Student: The target is phosphopantetheine adenylyltransferase from Thermotoga maritima.

Target sequence: MKAVYPGSFDPITLGHVDIIKRALSIFDELVVLVTENPRKKCMFTLEERKKLIEEVLSDLDGVKVDVHHGLLVDYLKKHGIKVLVRGLRAVTDYEYELQMALANKKLYSDLETVFLIASEKFSFISSSLVKEVALYGGDVTEWVPPEVARALNEKLKEGKR

Starting minibinder: EKYREQPFKLGGKIVSVVILDEKDNIVEVLPRKDIGIRVFNPNPEEYDPELKEIIEKAKKLMQ

A model of the two together, with the target as the first chain:
């Protein structure tokens, strides 16, 4: 069975990797789908994010990385995918996640949304937290893959120039 | 209390209940059946009696 895990992944974190690995223990194939949030400023371009995720996940079987602009259910319908995976970190996010799951179901009646409850170890990690801490010179190496830590350092050096 | 429930409503009906521990970690999510949502908990279950009790209470809140 094939599933889609959508997100901005700006950048991918160890919290995301944990969810990806757990999804691969349930599903045969997973598409990690990089989406745009037009309300957010992104540190990495879509292409940078896609390439970085591919590098991070290079040793995992059954995973593919793709990019999508526009309504998520259009991607799902186009590819005949009926399972959407989301991580749940905190109850404060659940109302939004529940609302989106129900809305997506109305737009695509065959869709099932699968929530994977984040482990306590990774529940505080977000891309926004990682970027904020890195911007102020903090050490994020325990929160992101090493490839991401290097990419963050390079991006911040570019900004200093 | 070791656990607490937090119901979520849509259209005046409870459609999901989240169970939280003392640190506000999500312990369980109980969606109504047939709304297209499934939940997987990463921790293997050893439901203590208090968790079992609050799960049953949460099921009653949904009907």
């Amino acid at each position: 069975m094939k599933a889609v895990y959508p997100g901005s992944f700006d950048p991918i974190t160890l919290g995301h990797v944990d969810i990806i690995k757990r999804a691969l223990s349930i599903f045969d194939e997973l598409v990690v789908l990089v989406t745009e949030n037009p309300r957010k400023k992104c540190m990495f371009t879509l292409e940078e994010r896609k390439k970085l995720i591919e590098e991070v996940l290079s040793d995992l079987d059954g995973v593919k990385v793709d990019v999508h602009h526009g309504l998520l259910v259009d991607y799902l319908k186009k590819h005949g995918i009926k399972v959407l995976v989301r991580g749940l970190r905190a109850v404060t996010d659940y109302e939004y996640e529940l609302q989106m799951a129900l809305a997506n179901k109305k737009l695509y009646s065959d869709l099932e949304t699968v929530f994977l409850i984040a482990s306590e170890k990774f529940s505080f990690i977000s891309s926004s937290l990682v970027k904020e801490v890195a911007l102020y010179g903090g050490d994020v190496t325990e929160w992101v893959p090493p490839e991401v830590a290097r990419a963050l350092n390079e991006k911040l050096k570019e900004g200093k120039r | 209390e070791k656990y607490r429930e937090q119901p979520f409503k849509l259209g005046g009906k409870i459609v999901s209940v989240v169970i939280l521990d003392e640190k506000d970690n999500i312990v369980e999510v109980l969606p109504r059946k047939d709304i297209g949502i499934r939940v997987f908990n990463p921790n293997p279950e050893e439901y203590d009696p208090e968790l079992k009790e609050i799960i049953e209470k949460a099921k009653k809140l949904m009907q």

Tutor: All the structures and binding effects we discuss are computed predictions, not laboratory measurements.

Student: What comes of mutating binder leucine 20 and asparagine 25 both to phenylalanine?

Tutor: A large predicted loss, so the starting design remains the current lead. Binder position 25 trades a hydrogen bond to target Glu120 for packing against Leu88 through Val91 and Ile117. Position 20 nearly loses target Val91, and the binder sits differently.

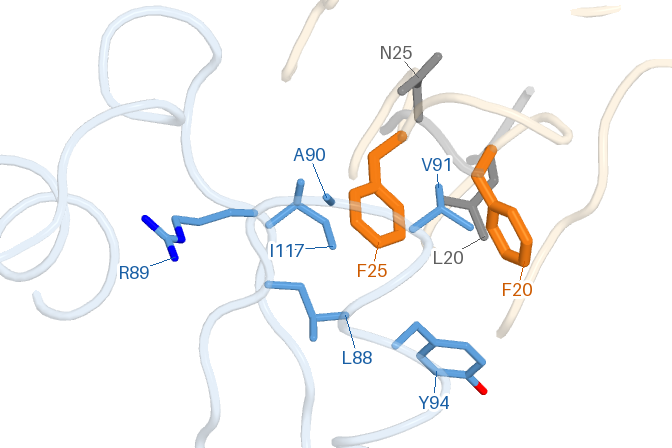
Leucine 20 and asparagine 25 to phenylalanine, old binder overlaid on the new pose, with old side chains gray, new ones orange, and target Leu88 through Val91, Tyr94 and Ile117 blue. Only one of the repeated predictions is pictured each time, with dashes for its possible hydrogen bonds; the text goes by what most predictions agree on, which may be fewer bonds.

Student: And arginine 38 to lysine with tyrosine 47 to phenylalanine?

Tutor: That is predicted to impair binding severely. Binder Arg38 makes backbone hydrogen bonds with target Thr113 and Phe115, while binder Tyr47 has no stable contact. The mutant cannot be placed reliably, which these contacts don't explain.

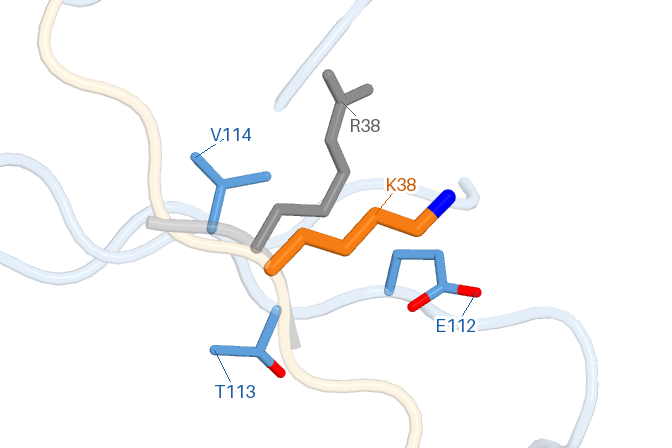
Arginine 38 to lysine, beside target Glu112, Thr113 and Val114.

Student: What about lysine 9 to valine, valine 15 to leucine and arginine 38 to tyrosine?

Tutor: This step is expected to reduce affinity sharply. In the current lead, Lys9 makes no lasting contact, Val15 grazes target Leu98 and Leu102, and Arg38 pairs with the target's strand. No dependable complex emerges, and no single mutation can be blamed.

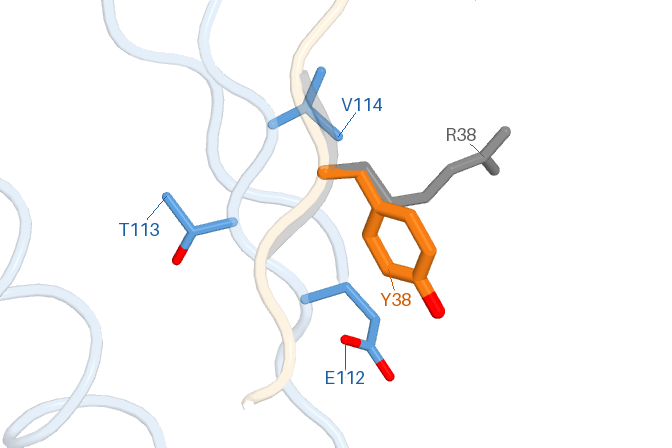
Arginine 38 to tyrosine, with target Glu112, Thr113 and Val114.

Student: Serine 16 to methionine, isoleucine 37 to glutamine and proline 42 to tyrosine?

Tutor: They are predicted to be very harmful, leaving the binder's placement uncertain. Originally, Ser16 hydrogen bonds to target Tyr94, Ile37 rests against target Ala101 and Phe115, and Pro42 meets target Arg22 and Ile117. Losing a hydroxyl or making a greasy contact polar could each be costly.

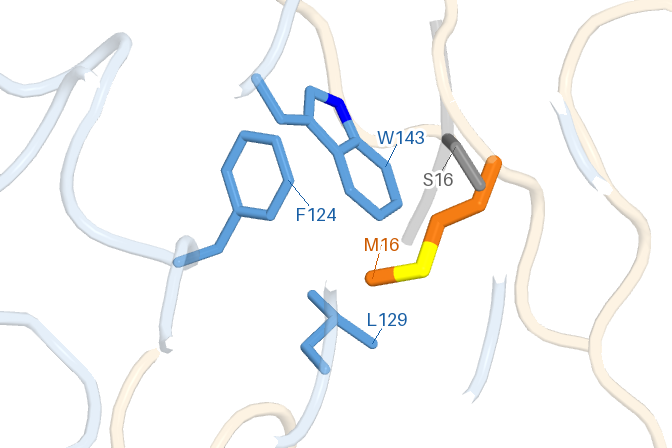
Serine 16 to methionine, old binder overlaid on the new pose, with target Phe124, Leu129 and Trp143.

Student: How about leucine 20 to phenylalanine, aspartate 24 to glycine and phenylalanine 40 to tyrosine?

Tutor: This is predicted to improve binding and becomes the current lead. Gly24 gains a backbone hydrogen bond with target Val91, perhaps because glycine lets the loop bend more freely. Nearby, binder Asn25 now bonds to target Ser123, and binder Ile26 to the backbone of target Arg89. Phe20 still lies against target Val91, and Tyr40 against target Ile26, Val114 and Leu116. The mutations share the credit.

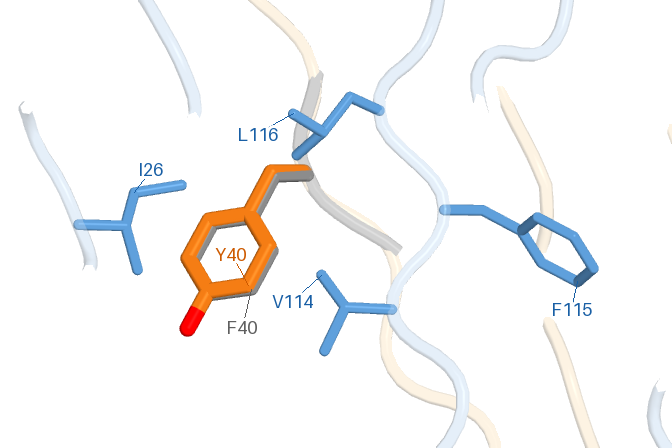
Phenylalanine 40 to tyrosine, among target Ile26, Val114, Phe115 and Leu116.

Student: What does asparagine 25 to phenylalanine with arginine 38 to lysine do?

Tutor: It gives a predicted gain, and both are carried forward. Phe25 replaces a hydrogen bond with packing against target Ala90, Ser123 and Phe124. Lys38 keeps the strand pairing and reaches target Glu112, whose negative charge suits it. Both mutations appear in earlier predicted losses, so context seems to matter.

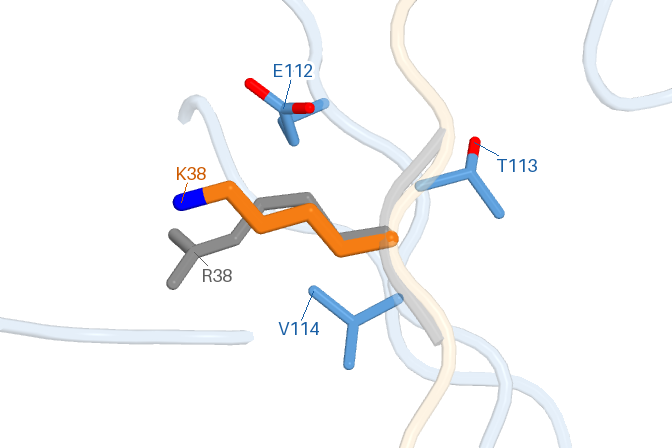
Arginine 38 to lysine, near target Glu112, Thr113 and Val114.

Student: Then isoleucine 35 to leucine and tyrosine 47 to phenylalanine?

Tutor: They are predicted to be harmless but no help, so the current lead stays. Either isomer at 35 touches target Leu102, and neither ring at 47 steadily engages the target.

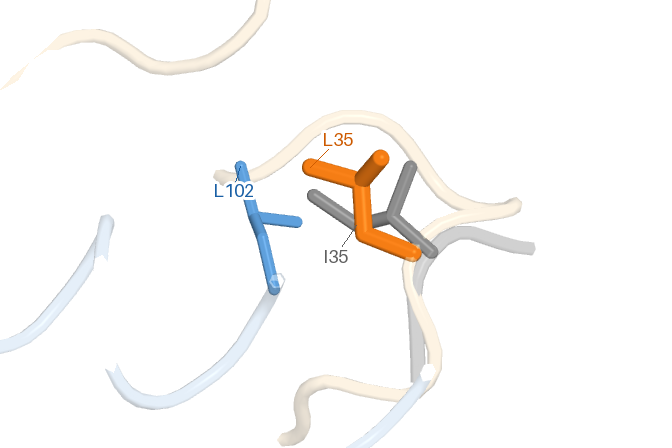
Isoleucine 35 to leucine, beside target Leu102.

Student: Isoleucine 37 to valine and proline 42 to lysine?

Tutor: Predicted binding is about unchanged, and neither is kept. The shorter Val37 holds target Phe115 but lets go of Ala101. Lys42 gives up proline's contacts with target Arg22, Ile117 and Ser119, suggesting those are dispensable.

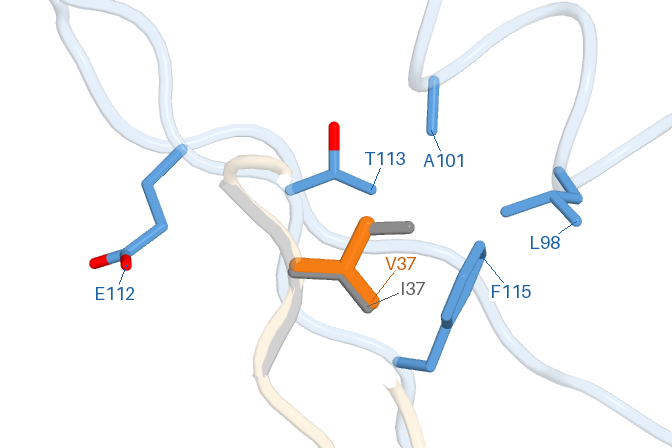
Isoleucine 37 to valine, with target Leu98, Ala101 and Phe115.

Student: What happens with phenylalanine 8 to methionine and the binder's isoleucine 26 to valine?

Tutor: Probably a predicted loss, so the current lead stands. Met8 keeps the ring's contacts with target Tyr94, Glu95 and Leu98. Val26 retains the backbone bond to target Arg89 but no longer reaches Leu88 or Tyr94, so thinner packing may be responsible.

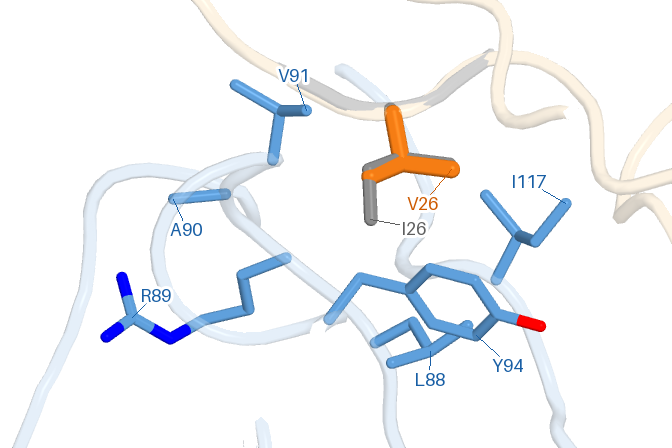
Binder isoleucine 26 to valine, with target Leu88 through Val91, Tyr94 and Ile117.

Student: And valine 18 to methionine with proline 42 to arginine?

Tutor: That is expected to reduce affinity. Arg42 bonds to the target backbone at Ile117 and Ala118, but brings positive charge close to target Arg22. Met18 keeps valine's partners, target Val91 and Tyr94, while binder Gly24 loses its backbone bond. Repulsion or a disturbed loop could explain it.

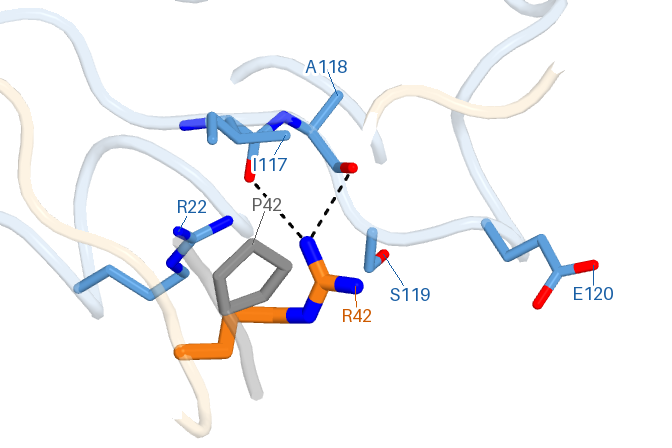
Proline 42 to arginine, near target Arg22, Ile117, Ala118 and Ser119.

Student: Phenylalanine 8 to tryptophan and glycine 36 to glutamine?

Tutor: A large predicted loss, with no trustworthy bound arrangement. In the current lead, Phe8 leans on the target helix around Tyr94, and Gly36 forms a backbone bond with target Thr113. Either site may lack room for more bulk.

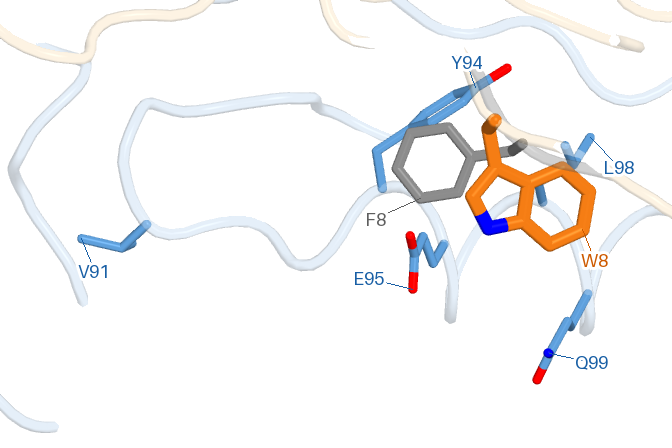
Phenylalanine 8 to tryptophan, with target Val91, Tyr94, Glu95 and Leu98.

Student: What about valine 15 to isoleucine and asparagine 41 to alanine?

Tutor: This step is expected to enhance affinity and becomes the current lead. Val15 only brushes target Leu98, whereas the longer isoleucine settles against it. Position 41 skims target Arg22 and Ile117 before and after. Added hydrophobic packing is a plausible cause, though neither mutation is tried alone.

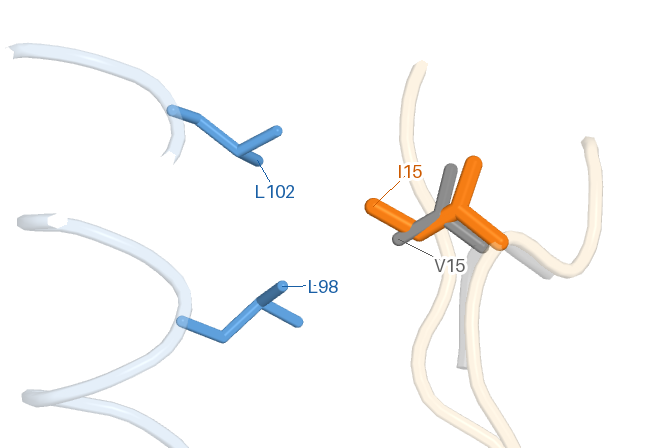
Valine 15 to isoleucine, beside target Leu98 and Leu102.

Student: Phenylalanine 20 to alanine and glutamate 28 to lysine?

Tutor: The pair is predicted to impair binding. Ala20 scarcely reaches target Val91, which the ring covered, and position 28 stays marginal to target Ile117. Binder Phe25 also loses target Ala90 and Phe124. A new salt bridge from binder Lys23 to target Glu120 apparently cannot compensate.

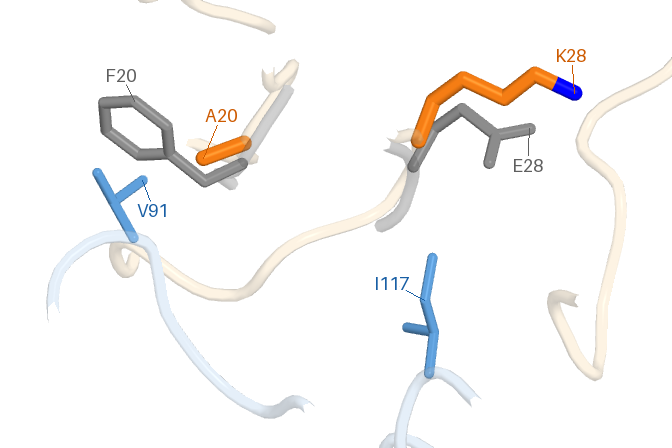
Phenylalanine 20 to alanine and glutamate 28 to lysine, with target Val91 and Ile117.

Student: How do glutamate 28 to aspartate, isoleucine 35 to leucine and tyrosine 47 to phenylalanine fare?

Tutor: They are predicted to be roughly neutral and are not kept. Leu35 firms up a faint contact with target Leu102, but position 28 still only grazes target Ile117, and 47 remains uninvolved.

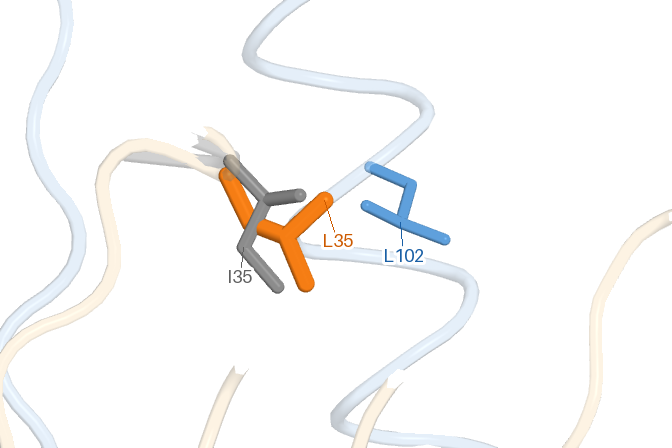
Isoleucine 35 to leucine, next to target Leu102.

Student: Glycine 24 to tyrosine, glycine 36 to glutamine and tyrosine 40 to methionine?

Tutor: These are predicted to be very harmful, and the binder finds no convincing position. Both glycines supply backbone bonds, to target Val91 and Thr113, and may need conformations that larger residues resist. Methionine also removes the ring lying against target Ile26, Val114 and Leu116.

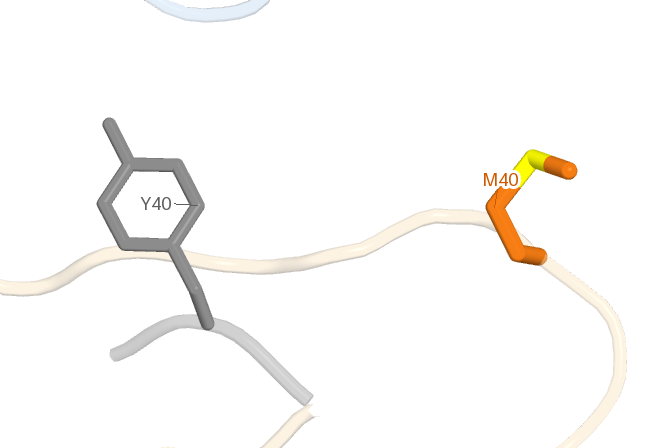
Tyrosine 40 to methionine, old binder overlaid on the new pose, with no target residue drawn.

Student: And glutamate 28 to isoleucine with lysine 38 to tyrosine?

Tutor: That is expected to reduce affinity greatly, with no reliable placement. Binder Glu28 hardly meets target Ile117, but Lys38 forms a salt bridge with target Glu112 that tyrosine cannot make. Both steps with Tyr38 fare badly, which casts suspicion on it without isolating it.

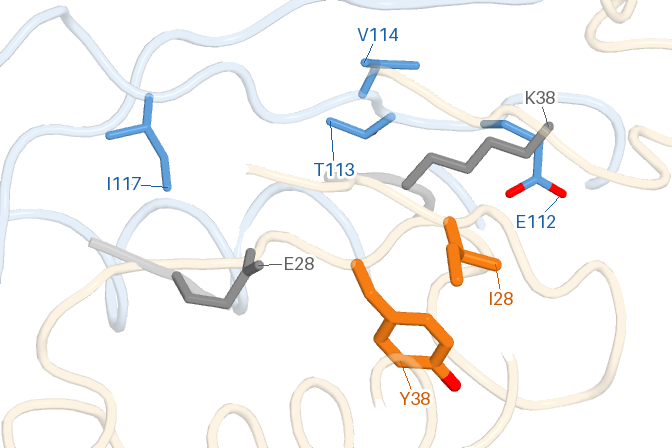
Lysine 38 to tyrosine and glutamate 28 to isoleucine, with target Glu112 through Val114 and Ile117.

Student: Which design is best overall?

Tutor: The current lead, carrying Ile15, Phe20, Gly24, Phe25, Lys38, Tyr40 and Ala41. It is a large predicted gain over the start, with a confidently modelled interface.

Its sequence: EKYREQPFKLGGKIISVVIFDEKGFIVEVLPRKDIGIKVYAPNPEEYDPELKEIIEKAKKLMQ

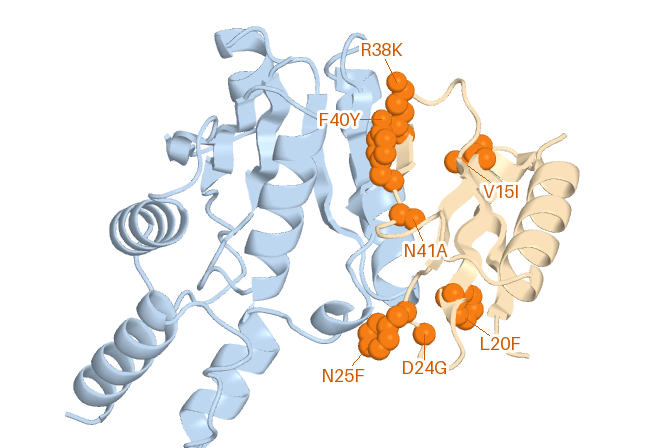
The final complex, target pale blue and binder pale orange, with side chains that differ from the start as orange spheres.

Student: So what does this target want from a binder?

Tutor: The predictions favor backbone pairing from binder positions 36, 38 and 40 to target Thr113, Phe115 and Ile117. Along that stretch they favor glycine at 36, hydrophobic residues at 37 and 39, lysine at 38 facing target Glu112, and an aromatic ring at 40.

They also favor covering target Val91, Tyr94 and Leu98 with nonpolar side chains at binder 8, 15, 18 and 20, while Ser16 hydrogen bonds to that tyrosine. In the binder's loop, Gly24 and Ile26 add backbone bonds, and Phe25 lies against target Phe124. Positions 35 and 47 accept conservative swaps in the later designs.

Because the mutations come in groups, the cautions are inferences: avoid enlarging the glycines at 24 and 36, shrinking binder 20 or 26, putting tyrosine at 38, or placing arginine at 42 beside target Arg22.